Designing an antibody Fv against ribosomal protein uL29

The target is large ribosomal subunit protein uL29 from Planctomycetota: MTPAEVKKLSIEDLRAEATRLRRDIFELRCRTTSDKIPDNSRIGKSRKDLARVLTEQTARRAATKTAATAAKN

The starting Fv, numbered sequentially along each chain, is: VH: DVKLVESGGGLVKLGGSLKLSCAASGFNFEYYDMSWVRQTPEKRLELVAVIRGYTGLTYYPDTVKGRFTISRDNAQNTLYLQMSSLKSEDTALYYCARQSVTHSYAIDYWGQGTTLTVSS VL: DVVMTQTPLSLPVSLGDQASISCRSSQSLLDSDGYTFLHWYLQKPGQSPKLLIYKISNRFSGVPDRFSGSGSGTDFTLKISRVEAEDLGVYFCSQVRDDLTTFGGGTKLEIK

In silico complex, binder last:
Amino acid sequence: MTPAEVKKLSIEDLRAEATRLRRDIFELRCRTTSDKIPDNSRIGKSRKDLARVLTEQTARRAATKTAATAAKN
Amino acid sequence: DVKLVESGGGLVKLGGSLKLSCAASGFNFEYYDMSWVRQTPEKRLELVAVIRGYTGLTYYPDTVKGRFTISRDNAQNTLYLQMSSLKSEDTALYYCARQSVTHSYAIDYWGQGTTLTVSS
Amino acid sequence: DVVMTQTPLSLPVSLGDQASISCRSSQSLLDSDGYTFLHWYLQKPGQSPKLLIYKISNRFSGVPDRFSGSGSGTDFTLKISRVEAEDLGVYFCSQVRDDLTTFGGGTKLEIK
Repeated sequence: MTPAEVKKLSIEDLRAEATRLRRDIFELRCRTTSDKIPDNSRIGKSRKDLARVLTEQTARRAATKTAATAAKN
Repeated sequence: DVKLVESGGGLVKLGGSLKLSCAASGFNFEYYDMSWVRQTPEKRLELVAVIRGYTGLTYYPDTVKGRFTISRDNAQNTLYLQMSSLKSEDTALYYCARQSVTHSYAIDYWGQGTTLTVSS
Repeated sequence: DVVMTQTPLSLPVSLGDQASISCRSSQSLLDSDGYTFLHWYLQKPGQSPKLLIYKISNRFSGVPDRFSGSGSGTDFTLKISRVEAEDLGVYFCSQVRDDLTTFGGGTKLEIK
């Protein structure tokens, strides 16, 4: 998922996708421990996507706080 | 253009097996979650399998768990549904479906469907 | 599992009328993180279902603004402000939770 595609997601979609990616990464790691043939490229791709989603969440939370502060002032 | 074309439907006896295929084009197949949704003769819709983009993790409702297997070939842009231990209630029109994160995991594209008939 | 119940099963209308279709879930679709993944599909006669409205109230590309969705918690509504002939078909609601989708039983919109 590109940064541009991540910016198109609603805040609710960002939360849901982060939750799903964390669950998927955890599930893949559990299978790697149990199985002898892990798919590390899938884990790596999922971690990159999770990082992009989390970065965008942080940027939006900061923008929301700035707007709320300006409105009070 | 997004295209989803199902094939492999037919007439199968109780307890039999059948494998459905879906050819996908017009989008980056590996990125998208894909699913199979069936429509019964009573016109009810039921999602019977989901496979995640990238991870390939799979999910099934209890009605088909242990009998159906969804899989994908990202190199050939093809989705599969392997069905076994078929029952009369599995008679339906089976749709290939694409789920979209940008539409809140809604199914944004459906194929035309392929018919499975399970006979005694 | 989340059960989706639609009413009415059949909705006869005259062209130009308002139509209102109800969808109720067996449990709240608003989770602790504020997620509500409630969608509407229209299946016209002889066609596959098509996405109409996603996440309660967002119209999919090409969907006229006479379609609107609303609701929260367990109760959701699709409204058509002025029914046209091309709106005929079966409307399905759905929800997505725990990586699975469940659908309502459908509401057939037909001209009386």

All structures and binding outcomes here come from a model, and none is measured.

What happens with VH p.Asp33Gly + p.Thr55Gly + p.Leu57Glu? In the starting design, VH Asp33 forms a salt bridge with target Arg20, VH Thr55 rests against target Asp24 and Leu28, and VH Leu57 lies along target Asp24, Glu27 and Arg31. This step is predicted to be deleterious, so the starting design remains the parent sequence, the best so far and the basis for the next step. The variant has no reliable pose. The glycines remove contacting side chains and the glutamate could repel the target's acids, but these effects cannot be separated.

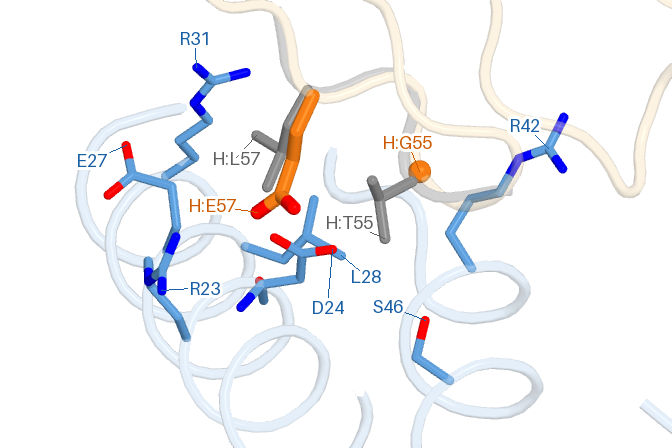
VH p.Leu57Glu and p.Thr55Gly are overlaid on the parent pose near target Asp24, Glu27, Leu28 and Arg31, with old side chains gray, new ones orange and target residues blue. These views use one predicted model apiece and draw its polar contacts as dashes; a bond that most other predictions lack is treated as absent in the text.

How does VH p.Tyr105Asp fare? This CDR-H3 tyrosine lies against target Ala16 and Arg20 and hydrogen-bonds to target Glu17, including its backbone. The replacement is predicted to be deleterious and is dropped. No dependable structure emerges, but aspartate probably lacks the ring's reach and packing surface, and it would bring a negative charge toward target Glu17.

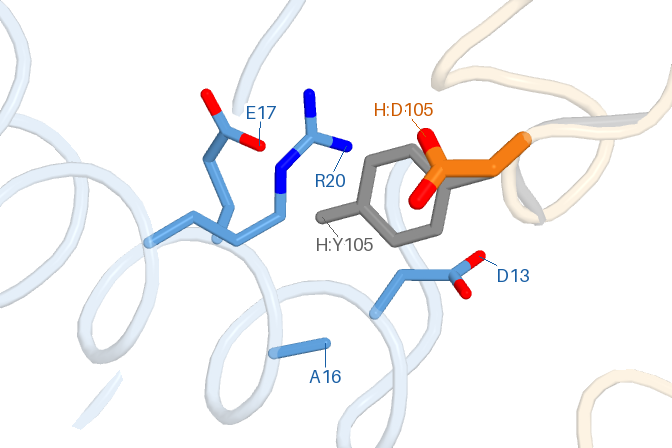
VH p.Tyr105Asp is overlaid on the parent pose beside target Asp13, Ala16, Glu17 and Arg20.

What about VL p.Leu29Phe, at a CDR-L1 position with no consistent target contact? The change is predicted to be beneficial and enters the parent sequence. The phenylalanine makes no consistent contact either, but other residues shift. VL Gly34 gains a backbone hydrogen bond to target Arg15, and VL Tyr35 gains packing against target Arg20 while losing its bond to the backbone of target Ala16. VL Asp99 loses its salt bridge with target Arg20. The larger side chain may reshape the loop, though the contacts alone do not explain the gain.

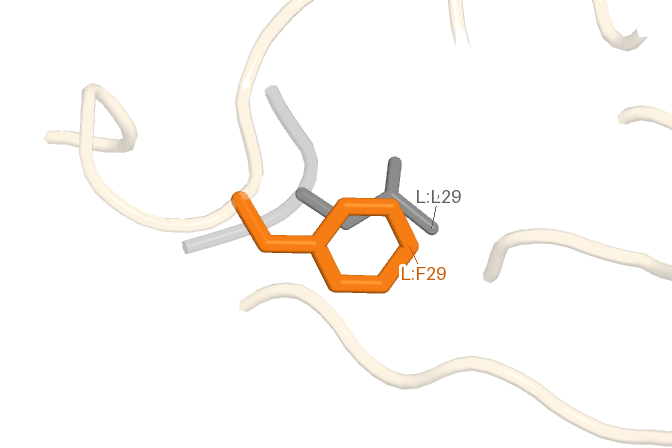
VL p.Leu29Phe is shown with no target residue near enough to draw.

What follows from VH p.Asp33Asn + p.Tyr59Asn together with VL p.Asp98Leu? VH Asp33 pairs with target Arg20, while VH Tyr59 only grazes target Asp24 and VL Asp98 only grazes target Arg23. The combination is predicted to be strongly deleterious and is set aside. The model cannot place it with confidence. Removing negative charges near the target's arginines is a plausible cause, although no single replacement can be blamed.

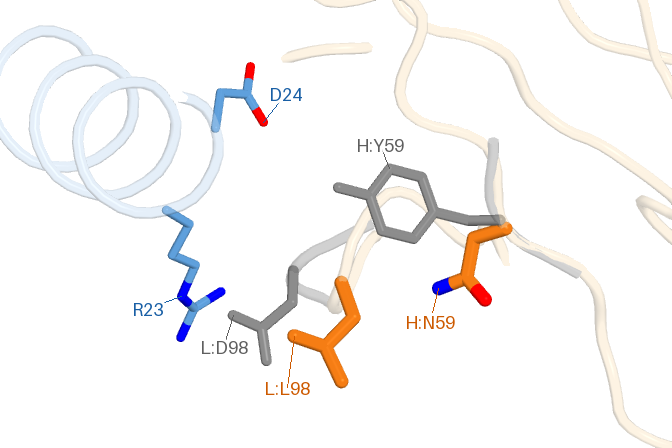
VL p.Asp98Leu and VH p.Tyr59Asn are overlaid on the parent pose near target Arg23 and Asp24.

Where does VH p.Arg52Val + p.Thr55Tyr + p.Tyr105Lys lead? VH Arg52 leans on target Arg20 despite their like charges and forms a salt bridge with target Asp24. VH Thr55 touches target Asp24 and Leu28, and VH Tyr105 spans target Ala16, Glu17 and Arg20. The predicted effect is deleterious, leaving the parent sequence unchanged. The pose is uncertain, but valine cannot make a polar contact with target Asp24, tyrosine may crowd the threonine's site, and lysine puts a positive charge near target Arg20.

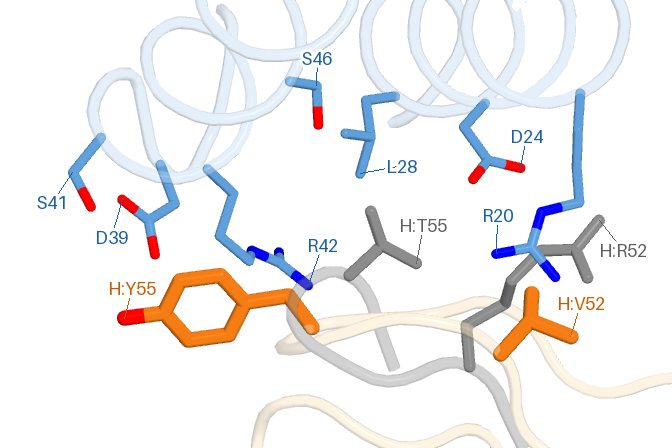
VH p.Thr55Tyr and p.Arg52Val are overlaid on the parent pose near target Arg20, Asp24, Leu28 and Arg42.

What does VH p.Asp33Ser do alone, at the position that forms a salt bridge with target Arg20? It is predicted to be deleterious and is not kept. No trustworthy pose is found. In this parent sequence the aspartate's charge seems useful, perhaps because it offsets the repulsion between VH Arg52 and target Arg20.

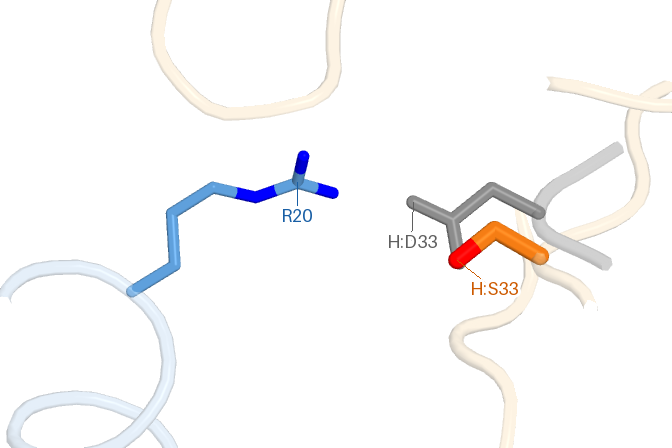
VH p.Asp33Ser is shown beside target Arg20.

How does the interface respond to VH p.Arg52Tyr + p.Thr55Asp + p.Leu57Ile? All three original CDR-H2 residues meet target Asp24. In addition, VH Arg52 touches target Arg20, VH Thr55 touches target Leu28, and VH Leu57 touches target Glu27 and Arg31. The step is predicted to be highly deleterious, and the parent sequence stands. Without a settled pose the cause is open, but losing a positive charge and adding a negative one beside target Asp24 would make that neighborhood less welcoming.

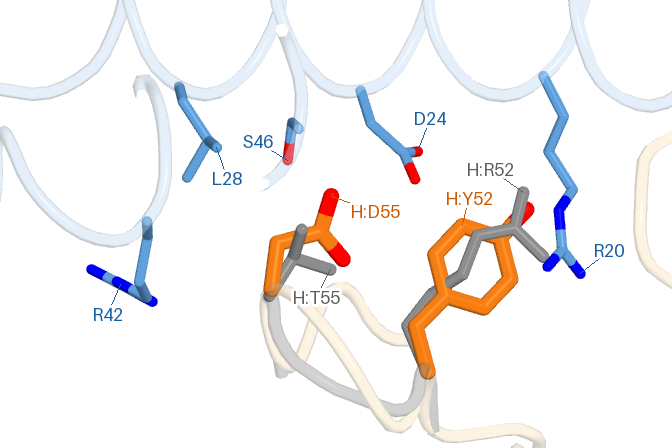
VH p.Arg52Tyr and p.Thr55Asp are overlaid on the parent pose near target Arg20, Asp24 and Leu28.

What is the effect of VL p.Lys55Tyr? This CDR-L2 lysine hydrogen-bonds to target Ser10 and forms a salt bridge with target Asp13. The model predicts a strongly deleterious effect, so the lysine stays. The variant cannot be positioned reliably. Target Glu12 and Asp13 make this patch acidic, and a flexible, positive side chain probably suits it much better than a bulky, neutral ring.

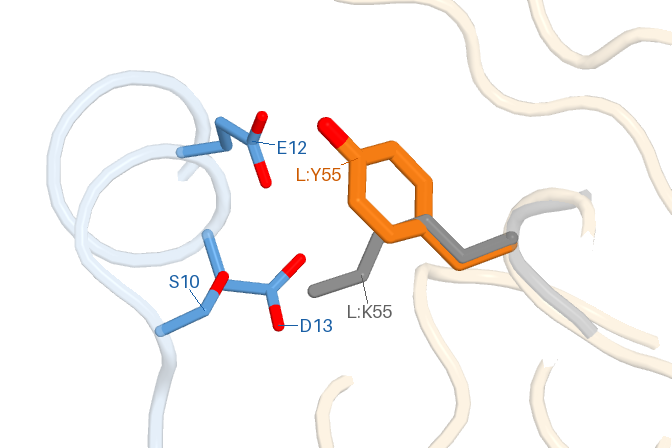
VL p.Lys55Tyr is overlaid on the parent pose beside target Ser10, Glu12 and Asp13.

What comes of VH p.Gly53Tyr + p.Leu57Asn + p.Thr102Leu? VH Gly53 has no stable contact, VH Leu57 lies along target Asp24, Glu27 and Arg31, and VH Thr102 just brushes target Leu9. Together the replacements are predicted to be beneficial, and all three join the parent sequence. VH Tyr53 packs against and hydrogen-bonds to target Glu17, VH Asn57 hydrogen-bonds to the residues the leucine touched, and VH Leu102 rests on target Glu5. VH Glu30 also gains a salt bridge with target Lys45, and VH Arg52 one with target Glu17, while VL Gly34 loses its bond to target Arg15. Filling unused space and adding polar partners may explain the shared gain.

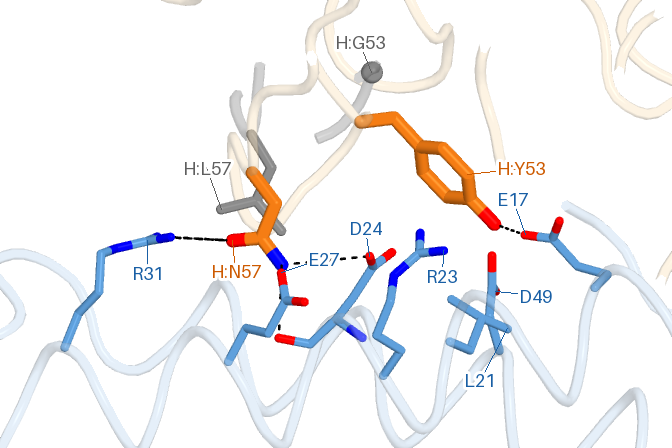
VH p.Leu57Asn and p.Gly53Tyr are shown with target Glu17, Asp24, Glu27 and Arg31.

How does VH p.Arg52Asn perform? The arginine now bridges to target Glu17 and Asp24 and packs against target Arg20 and Asp24, though it sits near the like charges of target Arg20 and Arg23. The replacement is predicted to be markedly deleterious and is discarded. Asparagine manages only a hydrogen bond to target Asp24. Packing also disappears between VH Tyr59 and target Arg23, VH Tyr105 and target Ala16, and VL Phe37 and target Asp13. Relieving repulsion apparently cannot compensate here for the lost salt bridges and packing.

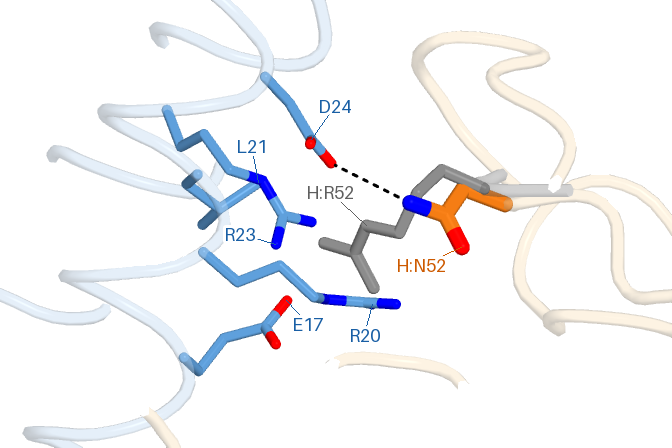
VH p.Arg52Asn is shown among target Glu17, Arg20, Arg23 and Asp24.

What happens under VH p.Arg52Tyr + p.Thr55His + p.Gly56Trp + p.Leu102His? VH Arg52 sits among target Glu17, Arg20 and Asp24. VH Thr55 touches target Asp24 and Leu28 and makes backbone hydrogen bonds to target Arg31 and Arg42. VH Gly56 skims target Arg42, and VH Leu102 contacts target Glu5. A large deleterious effect is predicted, and none of these is retained. No convincing pose results. Several new rings in one short loop could crowd it, but the responsible replacement is unknown.

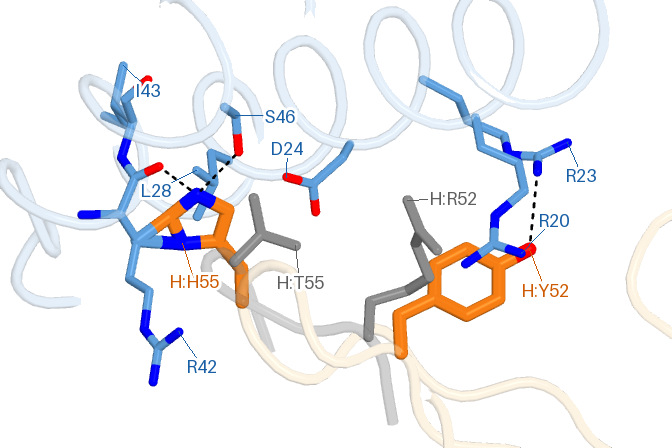
VH p.Thr55His and p.Arg52Tyr are shown near target Arg20, Asp24, Leu28 and Arg42.

And what of VH p.Gly56Arg + p.Tyr59Thr + p.Leu102Pro? VH Gly56 lightly touches target Arg42, VH Tyr59 packs against target Arg23 and hydrogen-bonds to it and to target Glu27, and VH Leu102 meets target Glu5. This set is predicted to be strongly deleterious, so the parent sequence holds. VH Arg56 presses against the like charge of target Arg42, VH Thr59 has no lasting contact, and VH Pro102 packs against target Leu9 instead. VL Phe37 loses its packing on target Asp13. New repulsion and the missing tyrosine contacts are both likely contributors.

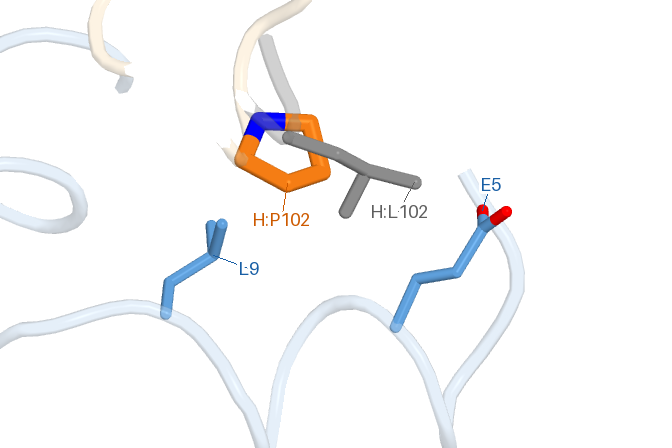
VH p.Leu102Pro is shown with target Glu5 and Leu9.

What results from VH p.Asp33Ser + p.Arg52His + p.Tyr54His + p.Asn57Leu? VH Asp33 pairs with target Arg20, and VH Arg52 bridges to target Glu17 and Asp24 beside the target's arginines. VH Tyr54 covers target Lys45, Ser46 and Asp49, while VH Asn57 bonds to target Asp24, Glu27 and Arg31. The step is predicted to be strongly beneficial, and this variant becomes the parent sequence.

VH Ser33 makes no regular contact. VH His52 hydrogen-bonds to target Arg20 and Asp24 and, unlike the asparagine, preserves packing against target Arg20. VH His54 packs against target Lys45 and Asp49 and hydrogen-bonds to the latter, and VH Leu57 lies on target Asp24, Glu27 and Leu28. VH Tyr31 gains contacts with target Met1 and Thr2, although VH Thr55 loses its bond to target Arg31 and VH Tyr59 lets go of target Arg23. The serine was predicted to be deleterious alone, so context may matter: with a largely neutral histidine at VH 52, there could be less repulsion for an aspartate to offset. No one replacement can claim the improvement.

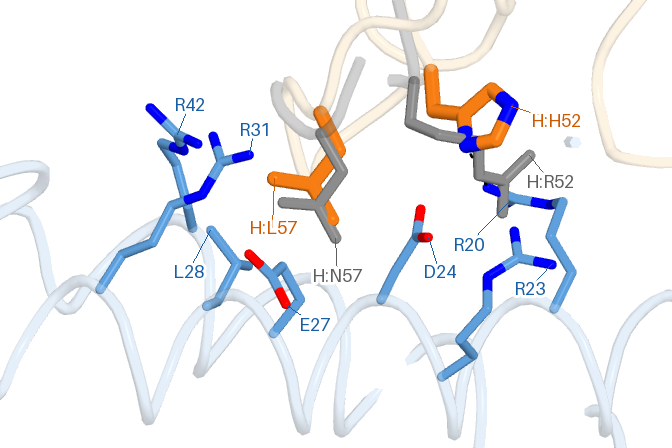
VH p.Arg52His and p.Asn57Leu are shown with target Arg20, Asp24, Glu27 and Leu28.

How does VH p.Thr55Gln turn out? The threonine hydrogen-bonds to target Asp24, packs against it and target Leu28, and makes backbone hydrogen bonds to target Arg42 and Ser46. The replacement is predicted to be severely deleterious and is not adopted. Glutamine merely grazes target Arg42, and VH Tyr53 loses its packing against target Asp49. This site probably needs a compact side chain that can both pack and hydrogen-bond at short range.

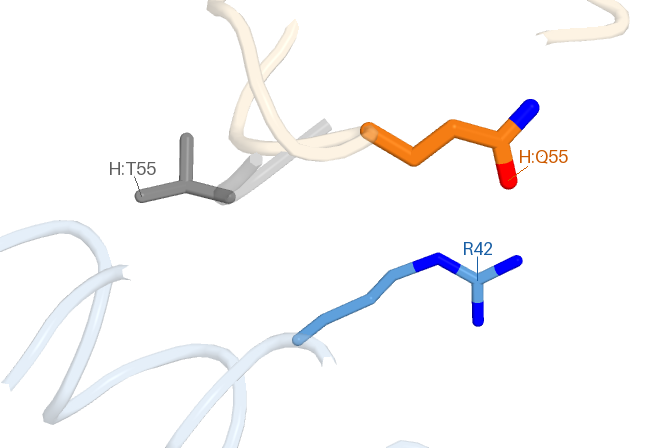
VH p.Thr55Gln is shown beside target Arg42, with the parent laid onto the new pose.

What does VH p.Tyr53His + p.Leu57Phe + p.Tyr59Thr + p.Ser104Asn bring? VH Tyr53 touches target Met1, Glu17 and Asp49 and hydrogen-bonds to the glutamate, while VH Leu57 covers target Asp24, Glu27 and Leu28. VH Tyr59 hydrogen-bonds to target Asp24, and VH Ser104 to target Asp13. The outcome is predicted to be strongly deleterious, and the parent sequence is kept. The model finds no credible pose. Shortening both tyrosines may put their partners out of reach, though the other replacements could also contribute.

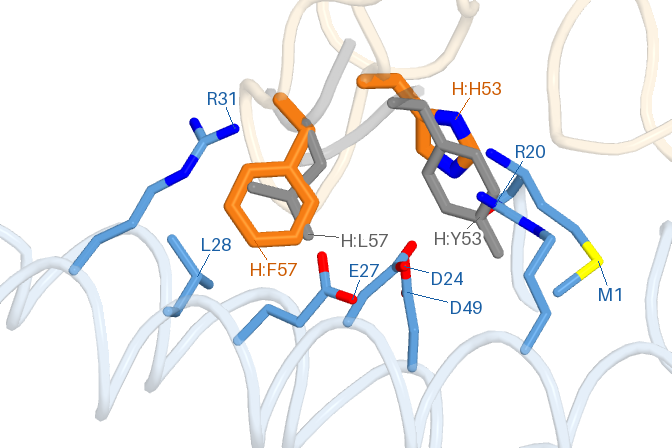
VH p.Leu57Phe and p.Tyr53His are shown near target Met1, Asp24, Glu27, Leu28 and Asp49.

The best design overall is therefore that parent sequence, carrying VH p.Asp33Ser + p.Arg52His + p.Gly53Tyr + p.Tyr54His + p.Thr102Leu and VL p.Leu29Phe, with VH Leu57 restored. It has a confidently modelled interface and is predicted to be far better than the start.

Its sequence is: VH: DVKLVESGGGLVKLGGSLKLSCAASGFNFEYYSMSWVRQTPEKRLELVAVIHYHTGLTYYPDTVKGRFTISRDNAQNTLYLQMSSLKSEDTALYYCARQSVLHSYAIDYWGQGTTLTVSS VL: DVVMTQTPLSLPVSLGDQASISCRSSQSFLDSDGYTFLHWYLQKPGQSPKLLIYKISNRFSGVPDRFSGSGSGTDFTLKISRVEAEDLGVYFCSQVRDDLTTFGGGTKLEIK

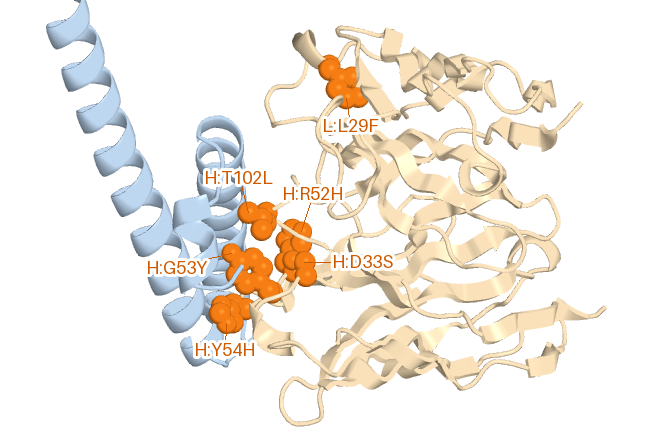
The final complex is shown with the target pale blue, the binder pale orange and side chains that differ from the start as orange spheres.

The predictions favor a binder that follows the target's helical face from Asp13 to Leu28, with CDR-H2 also reaching toward target Arg42 through Asp49. Single replacements support a compact hydroxyl side chain at VH 55 beside target Asp24, a tyrosine at VH 105 across target Ala16, Glu17 and Arg20, and a positive charge at VL 55 near target Asp13. They also support phenylalanine at VL 29, probably acting indirectly, and suggest that VH 52 should both pack against target Arg20 and offer a polar partner to target Asp24.

With evidence only from combined replacements, the predictions favor histidine at VH 52 and 54, tyrosine at VH 53 reaching target Glu17, tyrosine retained at VH 59, and leucine at VH 57 and 102 for packing near target Leu28 and Leu9, respectively. They argue against removing VH Asp33 while VH Arg52 remains, and against shortening the contacting tyrosines at VH 53, 59 and 105. Extra bulk at VH 55 or 56, new acids beside target Glu17 or Asp24, and a positive charge against target Arg42 also appear best avoided.